Designing a nanobody against a PepSY domain-containing protein

The surface the binder comes to cover lies on a PepSY domain-containing protein from Alphaproteobacteria. It comprises a helix bearing glutamates, small alanines and a methionine, a strand with positively charged side chains, and neighboring loops.

Target sequence: MRKFALITLIALASPALAEDVSMDSKLGNTMEEVQASLAAMGYEVRKAEMEDGKIEVYFVRDGKMGEVYVSPETGAVTKLELKG

Starting nanobody (VHH) sequence: QVQLQESGGGLVQPGGSLRLSCAASGSDFSSYFMGWYRQDPGKGRELVALISPSGNTYYAGSVKGRFTISRDNAKNTVYLEMSSLKPEDTAVYYCNALRVLRGGDVESFWGQGTQVTVSS

Backbone model:
């Protein structure tokens, strides 16, 4: 059985009310996959680019901006910044 | 273009099970992220489960461990196996096909929805 790799043991620490990207997220290995994952969670992607070998995506949800870096080798979030 | 049709909804008692199906017509099914969303009247749609083209899955915390998404690319169909159903799972369930193309264009298609009602 396949699963989102990093979330299976954190249910006790995570509220179940909102589907937010986190440092535990695995979003995909390509720019298109990372963008699709964020879009499926309700984020609006504003810009996507390669930065220092990482997939960097800027996004907005509910008027709040953020950016995420994802390793193209593992698909995992390596940096997450939420901006107000 | 992709058209989606959900089926399998219905009335079930708490603790029961249902299997939802979403049949896709059109081309290139295997390239889409497929998702199940649900909606209460007067509210926005909530992501329930997501499956990538390569088969990676994501679940909302409220359904994790009880629901399973799967896809059969040969049949152009995605499934949601729902078990241990609760009254809180009552909603219209929608199938979604989503793809982001080179250049950033988003394709997103929705089905018409299927009602799931969990009540004694």
């Amino acid at each position: 059985m396949r699963k989102f790799a990093l979330i299976t043991l954190i249910a006790l620490a995570s509220p179940a009310l909102a589907e937010d990207v986190s440092m535990d997220s695995k979003l995909g290995n390509t720019m298109e996959e990372v963008q699709a994952s964020l879009a499926a969670m309700g984020y609006e992607v504003r810009k996507a680019e390669m930065e220092d070998g990482k997939i960097e995506v800027y996004f907005v949800r509910d008027g709040k901006m953020g950016e995420v870096y994802v390793s193209p080798e593992t698909g995992a979030v390596t940096k997450l910044e939420l901006k107000g | 273009q992709v058209q989606l049709q959900e089926s399998g909804g219905g009335l079930v008692q708490p603790g029961g099970s249902l299997r939802l199906s979403c049949a896709a017509s059109g081309s290139d099914f295997s390239s889409y992220f497929m998702g199940w969303y649900r909606q209460d009247p007067g509210k926005g749609r909530e992501l329930v489960a997501l499956i990538s083209p390569s088969g990676n899955t994501y679940y909302a915390g409220s359904v994790k461990g009880r629901f399973t998404i799967s896809r059969d690319n040969a049949k152009n169909t995605v499934y949601l196996e729902m078990s241990s159903l609760k009254p809180e799972d009552t909603a219209v369930y929608y199938c979604n096909a989503l793809r982001v193309l080179r250049g950033g264009d988003v394709e997103s298609f929705w089905g018409q929805g299927t009602q799931v009602t969990v009540s004694s």

The target's helical patch runs from E32 to M41, and its strand patch from V45 to A48. Numbering is sequential along each chain and follows no antibody scheme. Every structure and effect here is computed, and nothing has been measured. Each variant is made from and compared with the incumbent, the best design so far, which at first is the starting nanobody.

What does F33R+G55N do in the binder's CDR1 and CDR2 loops?

Result: Computed binding goes down. An aromatic ring gives way to a positive charge and a flexible glycine to an amide. Neither this variant nor the start can be placed reliably on the target, so contacts offer no explanation. The start remains the incumbent.

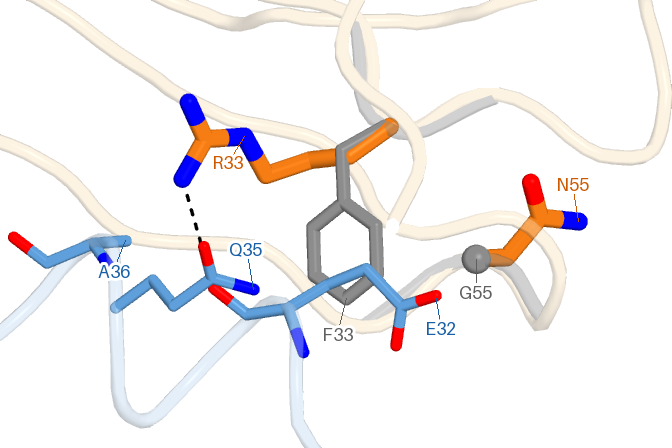
F33R+G55N near target E32, Q35 and A36, with the old binder laid onto the new pose, old side chains gray, new ones orange and target residues blue. These views use one predicted model apiece and draw its polar contacts as dashes; only those that persist from model to model count as bonds in the text.

What about two tryptophans in CDR2, L50W+S54W?

Result: Predicted affinity decreases. Large rings offer more surface to bury, but no dependable binding mode emerges, and both mutations are dropped.

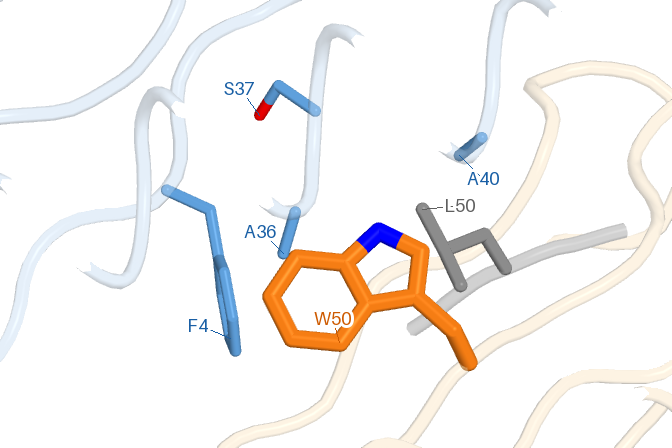
L50W with target F4, A36, S37 and A40.

How does F33R+L101Y, pairing the CDR1 arginine with a CDR3 tyrosine, fare?

Result: The pair is computed to be unfavorable and is discarded. The binder's placement stays uncertain. F33R is common to two setbacks, but it has not been tested alone.

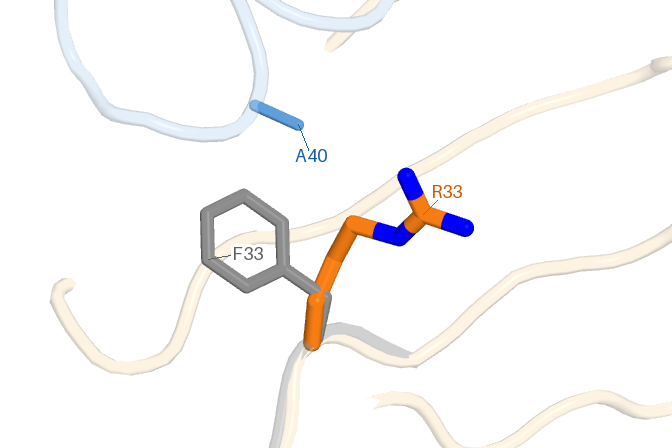
F33R near target A40, with the old binder laid onto the new pose.

What follows from Y58L+G104M, in CDR2 and CDR3?

Result: Computed binding goes up, and this variant becomes the incumbent. A credible pose appears, with binder L58 against target M41 and binder M104 along target V45, R46 and K47. Leucine suits a greasy methionine neighbor, while M104 can lie against the hydrocarbon stems of charged residues as glycine cannot. Either mutation, or both, may be responsible.

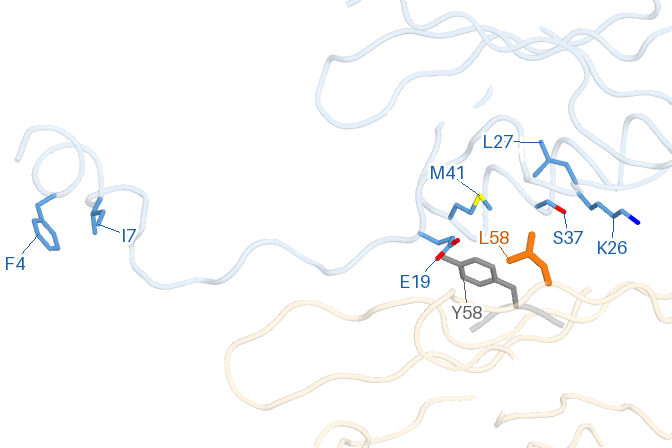
Y58L with target F4, I7, E19, K26, L27, S37 and M41.

How does CDR3 respond to V100Q?

Result: Predicted affinity decreases sharply, so valine stays. Binder V100 rests against target Q35 and A36, whereas glutamine leaves the whole pose uncertain. A polar amide probably fits poorly where a nonpolar group meets the helix.

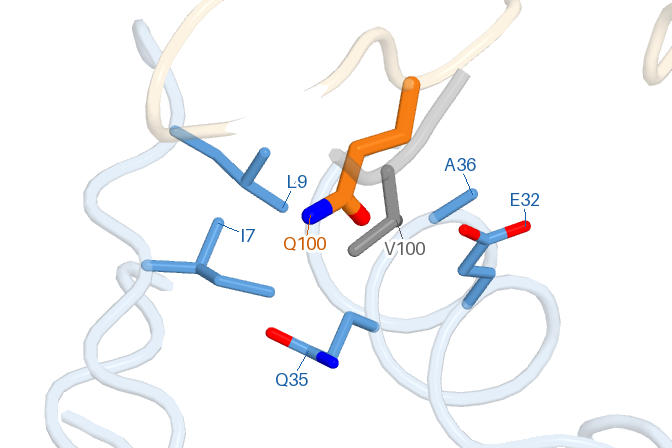
V100Q with target I7, L9, E32, Q35 and A36.

What does L50Y do in CDR2?

Result: Computed binding is essentially unchanged, and the incumbent stands. Binder L50 touches target S37 and A40. Tyrosine keeps both and reaches target A36, hydrogen bonding to its backbone. As the pose shifts, binder S52 gains packing against target E33, but binder L98 leaves target A39 and A40. Gains and losses may cancel.

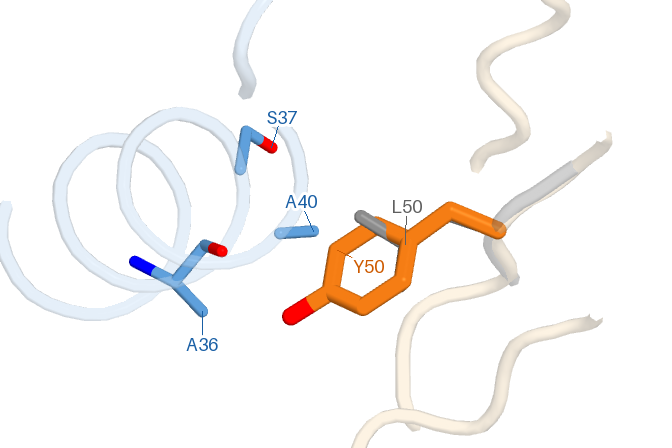
L50Y with target A36, S37 and A40, the old binder laid onto the new pose.

What happens with two positive charges, L50K+L98R?

Result: They are predicted to diminish binding greatly and are rejected. Binder L50 covers target S37 and A40, and L98 in CDR3 covers target A36, A39 and A40. With both replaced, no reliable pose remains, plausibly because this uncharged patch cannot compensate for burying charges.

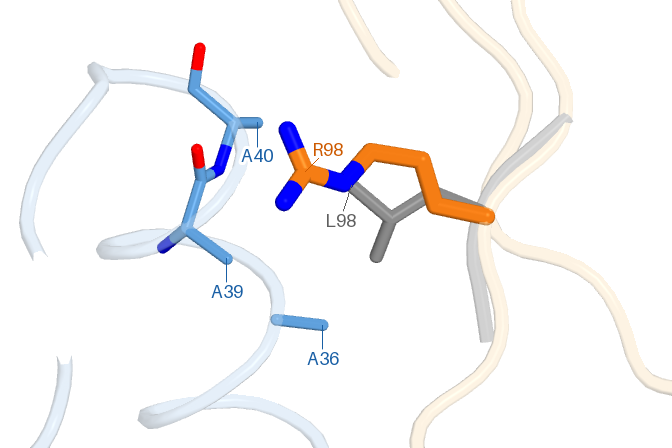
L98R with target A36, A39 and A40, the variant laid onto the earlier design's pose.

And what of histidine, L50H?

Result: Predicted affinity increases, and H50 is carried forward. It keeps leucine's contact with target A40, though not with S37. Elsewhere, binder S52, V100 and M104 gain packing against target E33, E32 and A48 respectively, while binder L98 loses target A39 and A40. The compact ring may let neighboring loops settle better, since its own contacts do not explain the gain.

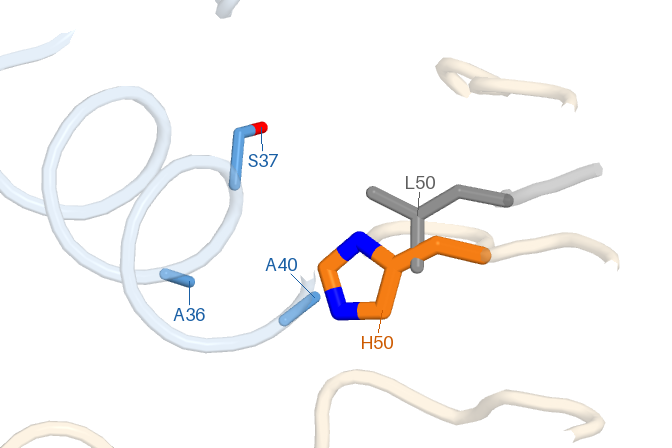
L50H with target A36, S37 and A40.

Where does S52Y+L98N lead?

Result: Computed binding goes down steeply, and neither mutation is kept. In the incumbent, binder S52 touches and hydrogen bonds to target E33, and binder L98 meets target A36. The variant cannot be positioned with confidence. Crowding by tyrosine, lost nonpolar contact with asparagine, or both could be the cause.

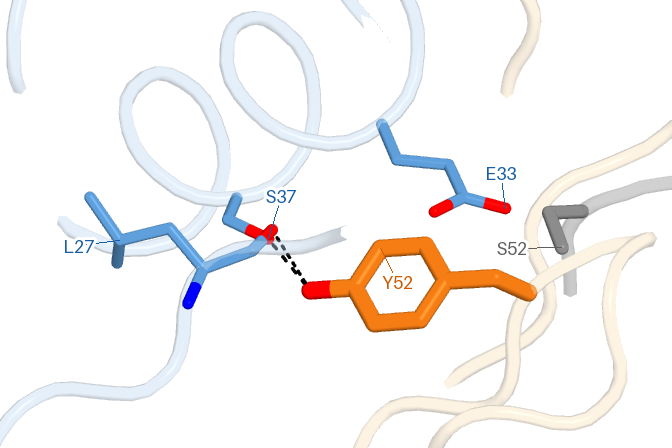
S52Y with target L27, E33 and S37.

What about exchanging one isomer for another, L98I?

Result: The mutation is computed to be unfavorable, so leucine stays. Binder L98 reaches target A36, but isoleucine finds no lasting contact. The pose moves, and binder M104 loses target A48. With size and hydrophobicity so alike, the position of the branch probably matters.

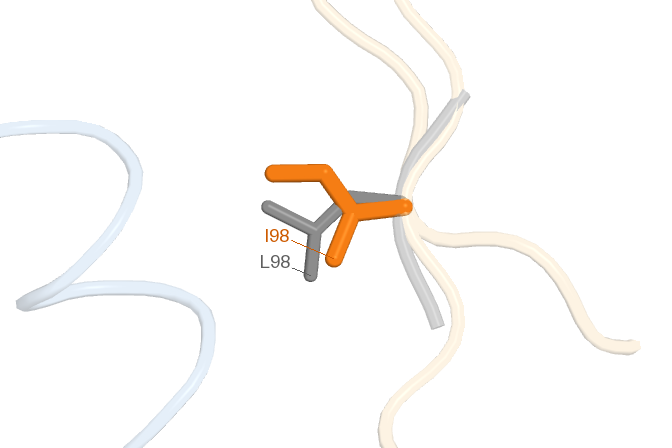
L98I, with the old binder laid onto the new pose.

What comes of removing a CDR2 hydroxyl with S52A?

Result: This is predicted to boost binding, and A52 joins the incumbent. The hydrogen bond to target E33 disappears, yet alanine still sits against that residue in a shifted pose. Small size may matter more here than a bond that must repay the cost of shedding water.

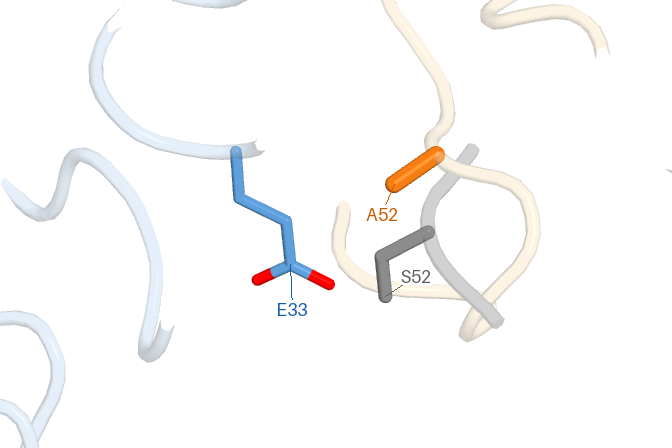
S52A with target E33.

How does the nearby N56T fare?

Result: Predicted affinity decreases, and asparagine is retained. Binder N56 hydrogen bonds to target N29 and E33, whereas threonine only grazes E33. The shorter, branched side chain apparently cannot span both partners.

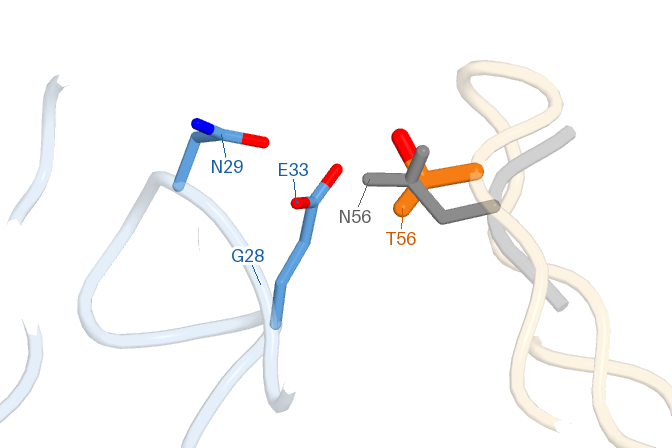
N56T with target G28, N29 and E33.

What does F33P+S54E do across CDR1 and CDR2?

Result: Computed binding goes down by a wide margin, and the incumbent holds. Binder F33 lies across target E32, E33 and A36, of which proline keeps only A36. Binder S54 hydrogen bonds to target E33, while glutamate brings a like charge beside it. In the altered pose, binder L98 and V106 gain target A40 and A39 respectively, but binder H50 loses a contact it now has with target A36, and binder N56 loses its bond to target E33. Reduced packing and repulsion may both contribute.

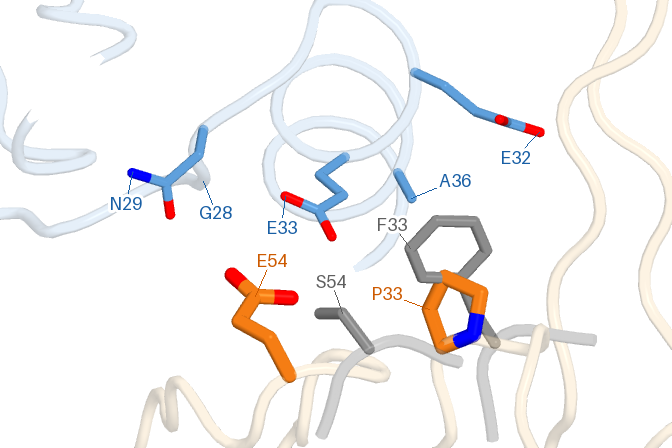
F33P+S54E with target G28, N29, E32, E33 and A36.

What if CDR3 exchanges two side chains, M104E+E107M?

Result: Predicted affinity is about level, and the swap is not adopted. Binder M104 contacts target V45, K47 and A48. Glutamate lies along target V45, R46 and K47 and hydrogen bonds to the A48 backbone, with no salt bridge evident. Binder position 107 has no persistent contact either way. The strand seems to accept long side chains of differing polarity.

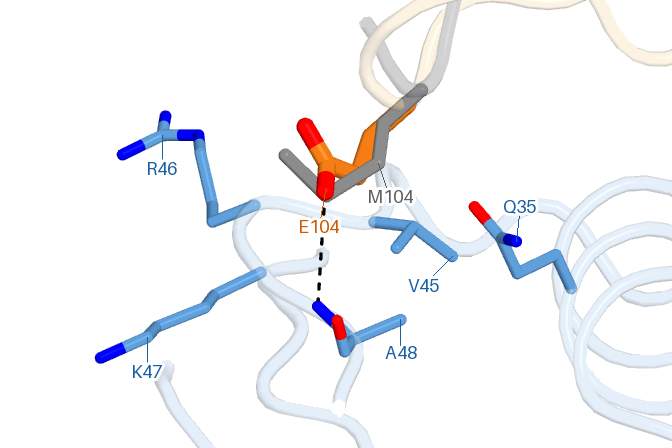
M104E with target Q35, V45, R46, K47 and A48.

What do two larger CDR3 side chains, V100L+S108F, bring?

Result: The pair is computed to be favorable and enters the incumbent. Binder L100 keeps valine's contacts with target E32, Q35 and A36. Binder S108 has no stable partner, but F108 reaches target A39, as does binder V106. Meanwhile binder F33 loses target E32, and binder M104 loses target A48. Better nonpolar coverage of the helix is a likely reason, though neither mutation is isolated.

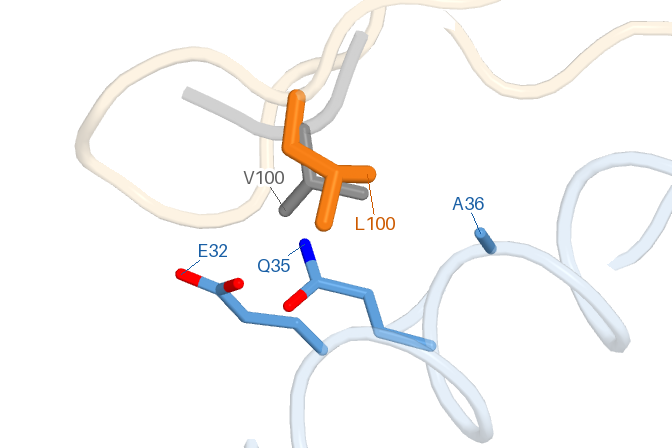
V100L with target E32, Q35 and A36.

How does CDR2 respond to S54D+L58M?

Result: The combination is predicted to diminish binding and is set aside. Binder M58 touches target S37 and M41 just as leucine does, and binder L98 and M104 regain target A40 and A48 respectively. However, binder D54 replaces a hydrogen bond to target E33 with a nearby negative charge. Repulsion is the likelier culprit, echoing S54E, although neither acid is tested alone.

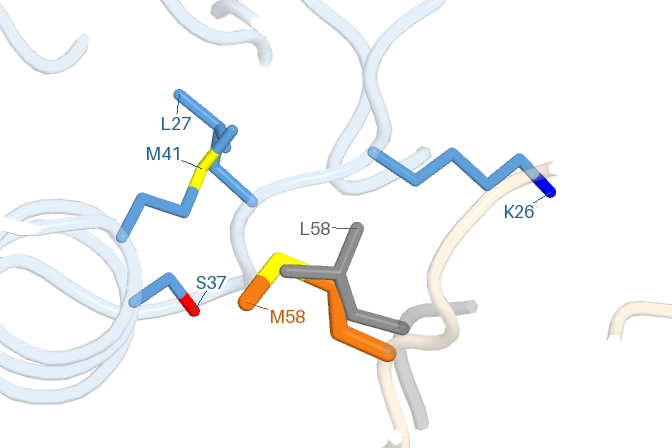
L58M with target K26, L27, S37 and M41.

The best design overall carries L50H+S52A+Y58L+V100L+G104M+S108F. Its computed binding is far above the start's, and its interface is predicted with confidence.

Final sequence: QVQLQESGGGLVQPGGSLRLSCAASGSDFSSYFMGWYRQDPGKGRELVAHIAPSGNTLYAGSVKGRFTISRDNAKNTVYLEMSSLKPEDTAVYYCNALRLLRGMDVEFFWGQGTQVTVSS

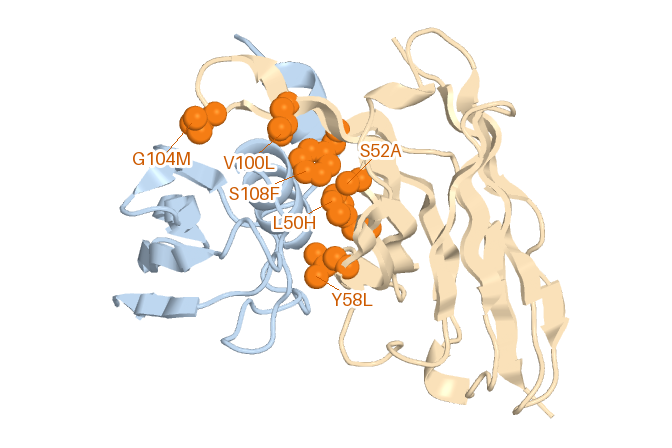
The whole final complex, with the target pale blue, the binder pale orange and side chains that differ from the start as orange spheres.

What, then, does this target want? The predictions favor largely nonpolar coverage of its helix. Binder F33, L98 and L100 surround target A36, binder V106 and F108 cover target A39, and binder L58 meets target S37 and M41. Histidine is the preferred residue tried at binder position 50, ending up against target A36, S37 and A40. The framework takes part too: binder Y37 hydrogen bonds to the backbone of target A40, binder L47 touches target A40 and M41, and binder G61 makes a backbone hydrogen bond to target E19.

Around target E33, the predictions favor a small alanine at binder position 52 and neutral hydrogen bond donors, S54 and N56. Along the target's strand, they favor a long side chain at binder position 104.

In the binder, the predictions argue against glutamine at 100, isoleucine at 98 and threonine at 56. Less certainly, because the evidence comes from paired mutations, they also disfavor acids at 54, positive charges at 50 and 98, bulk at 52, and giving up the aromatic ring at 33.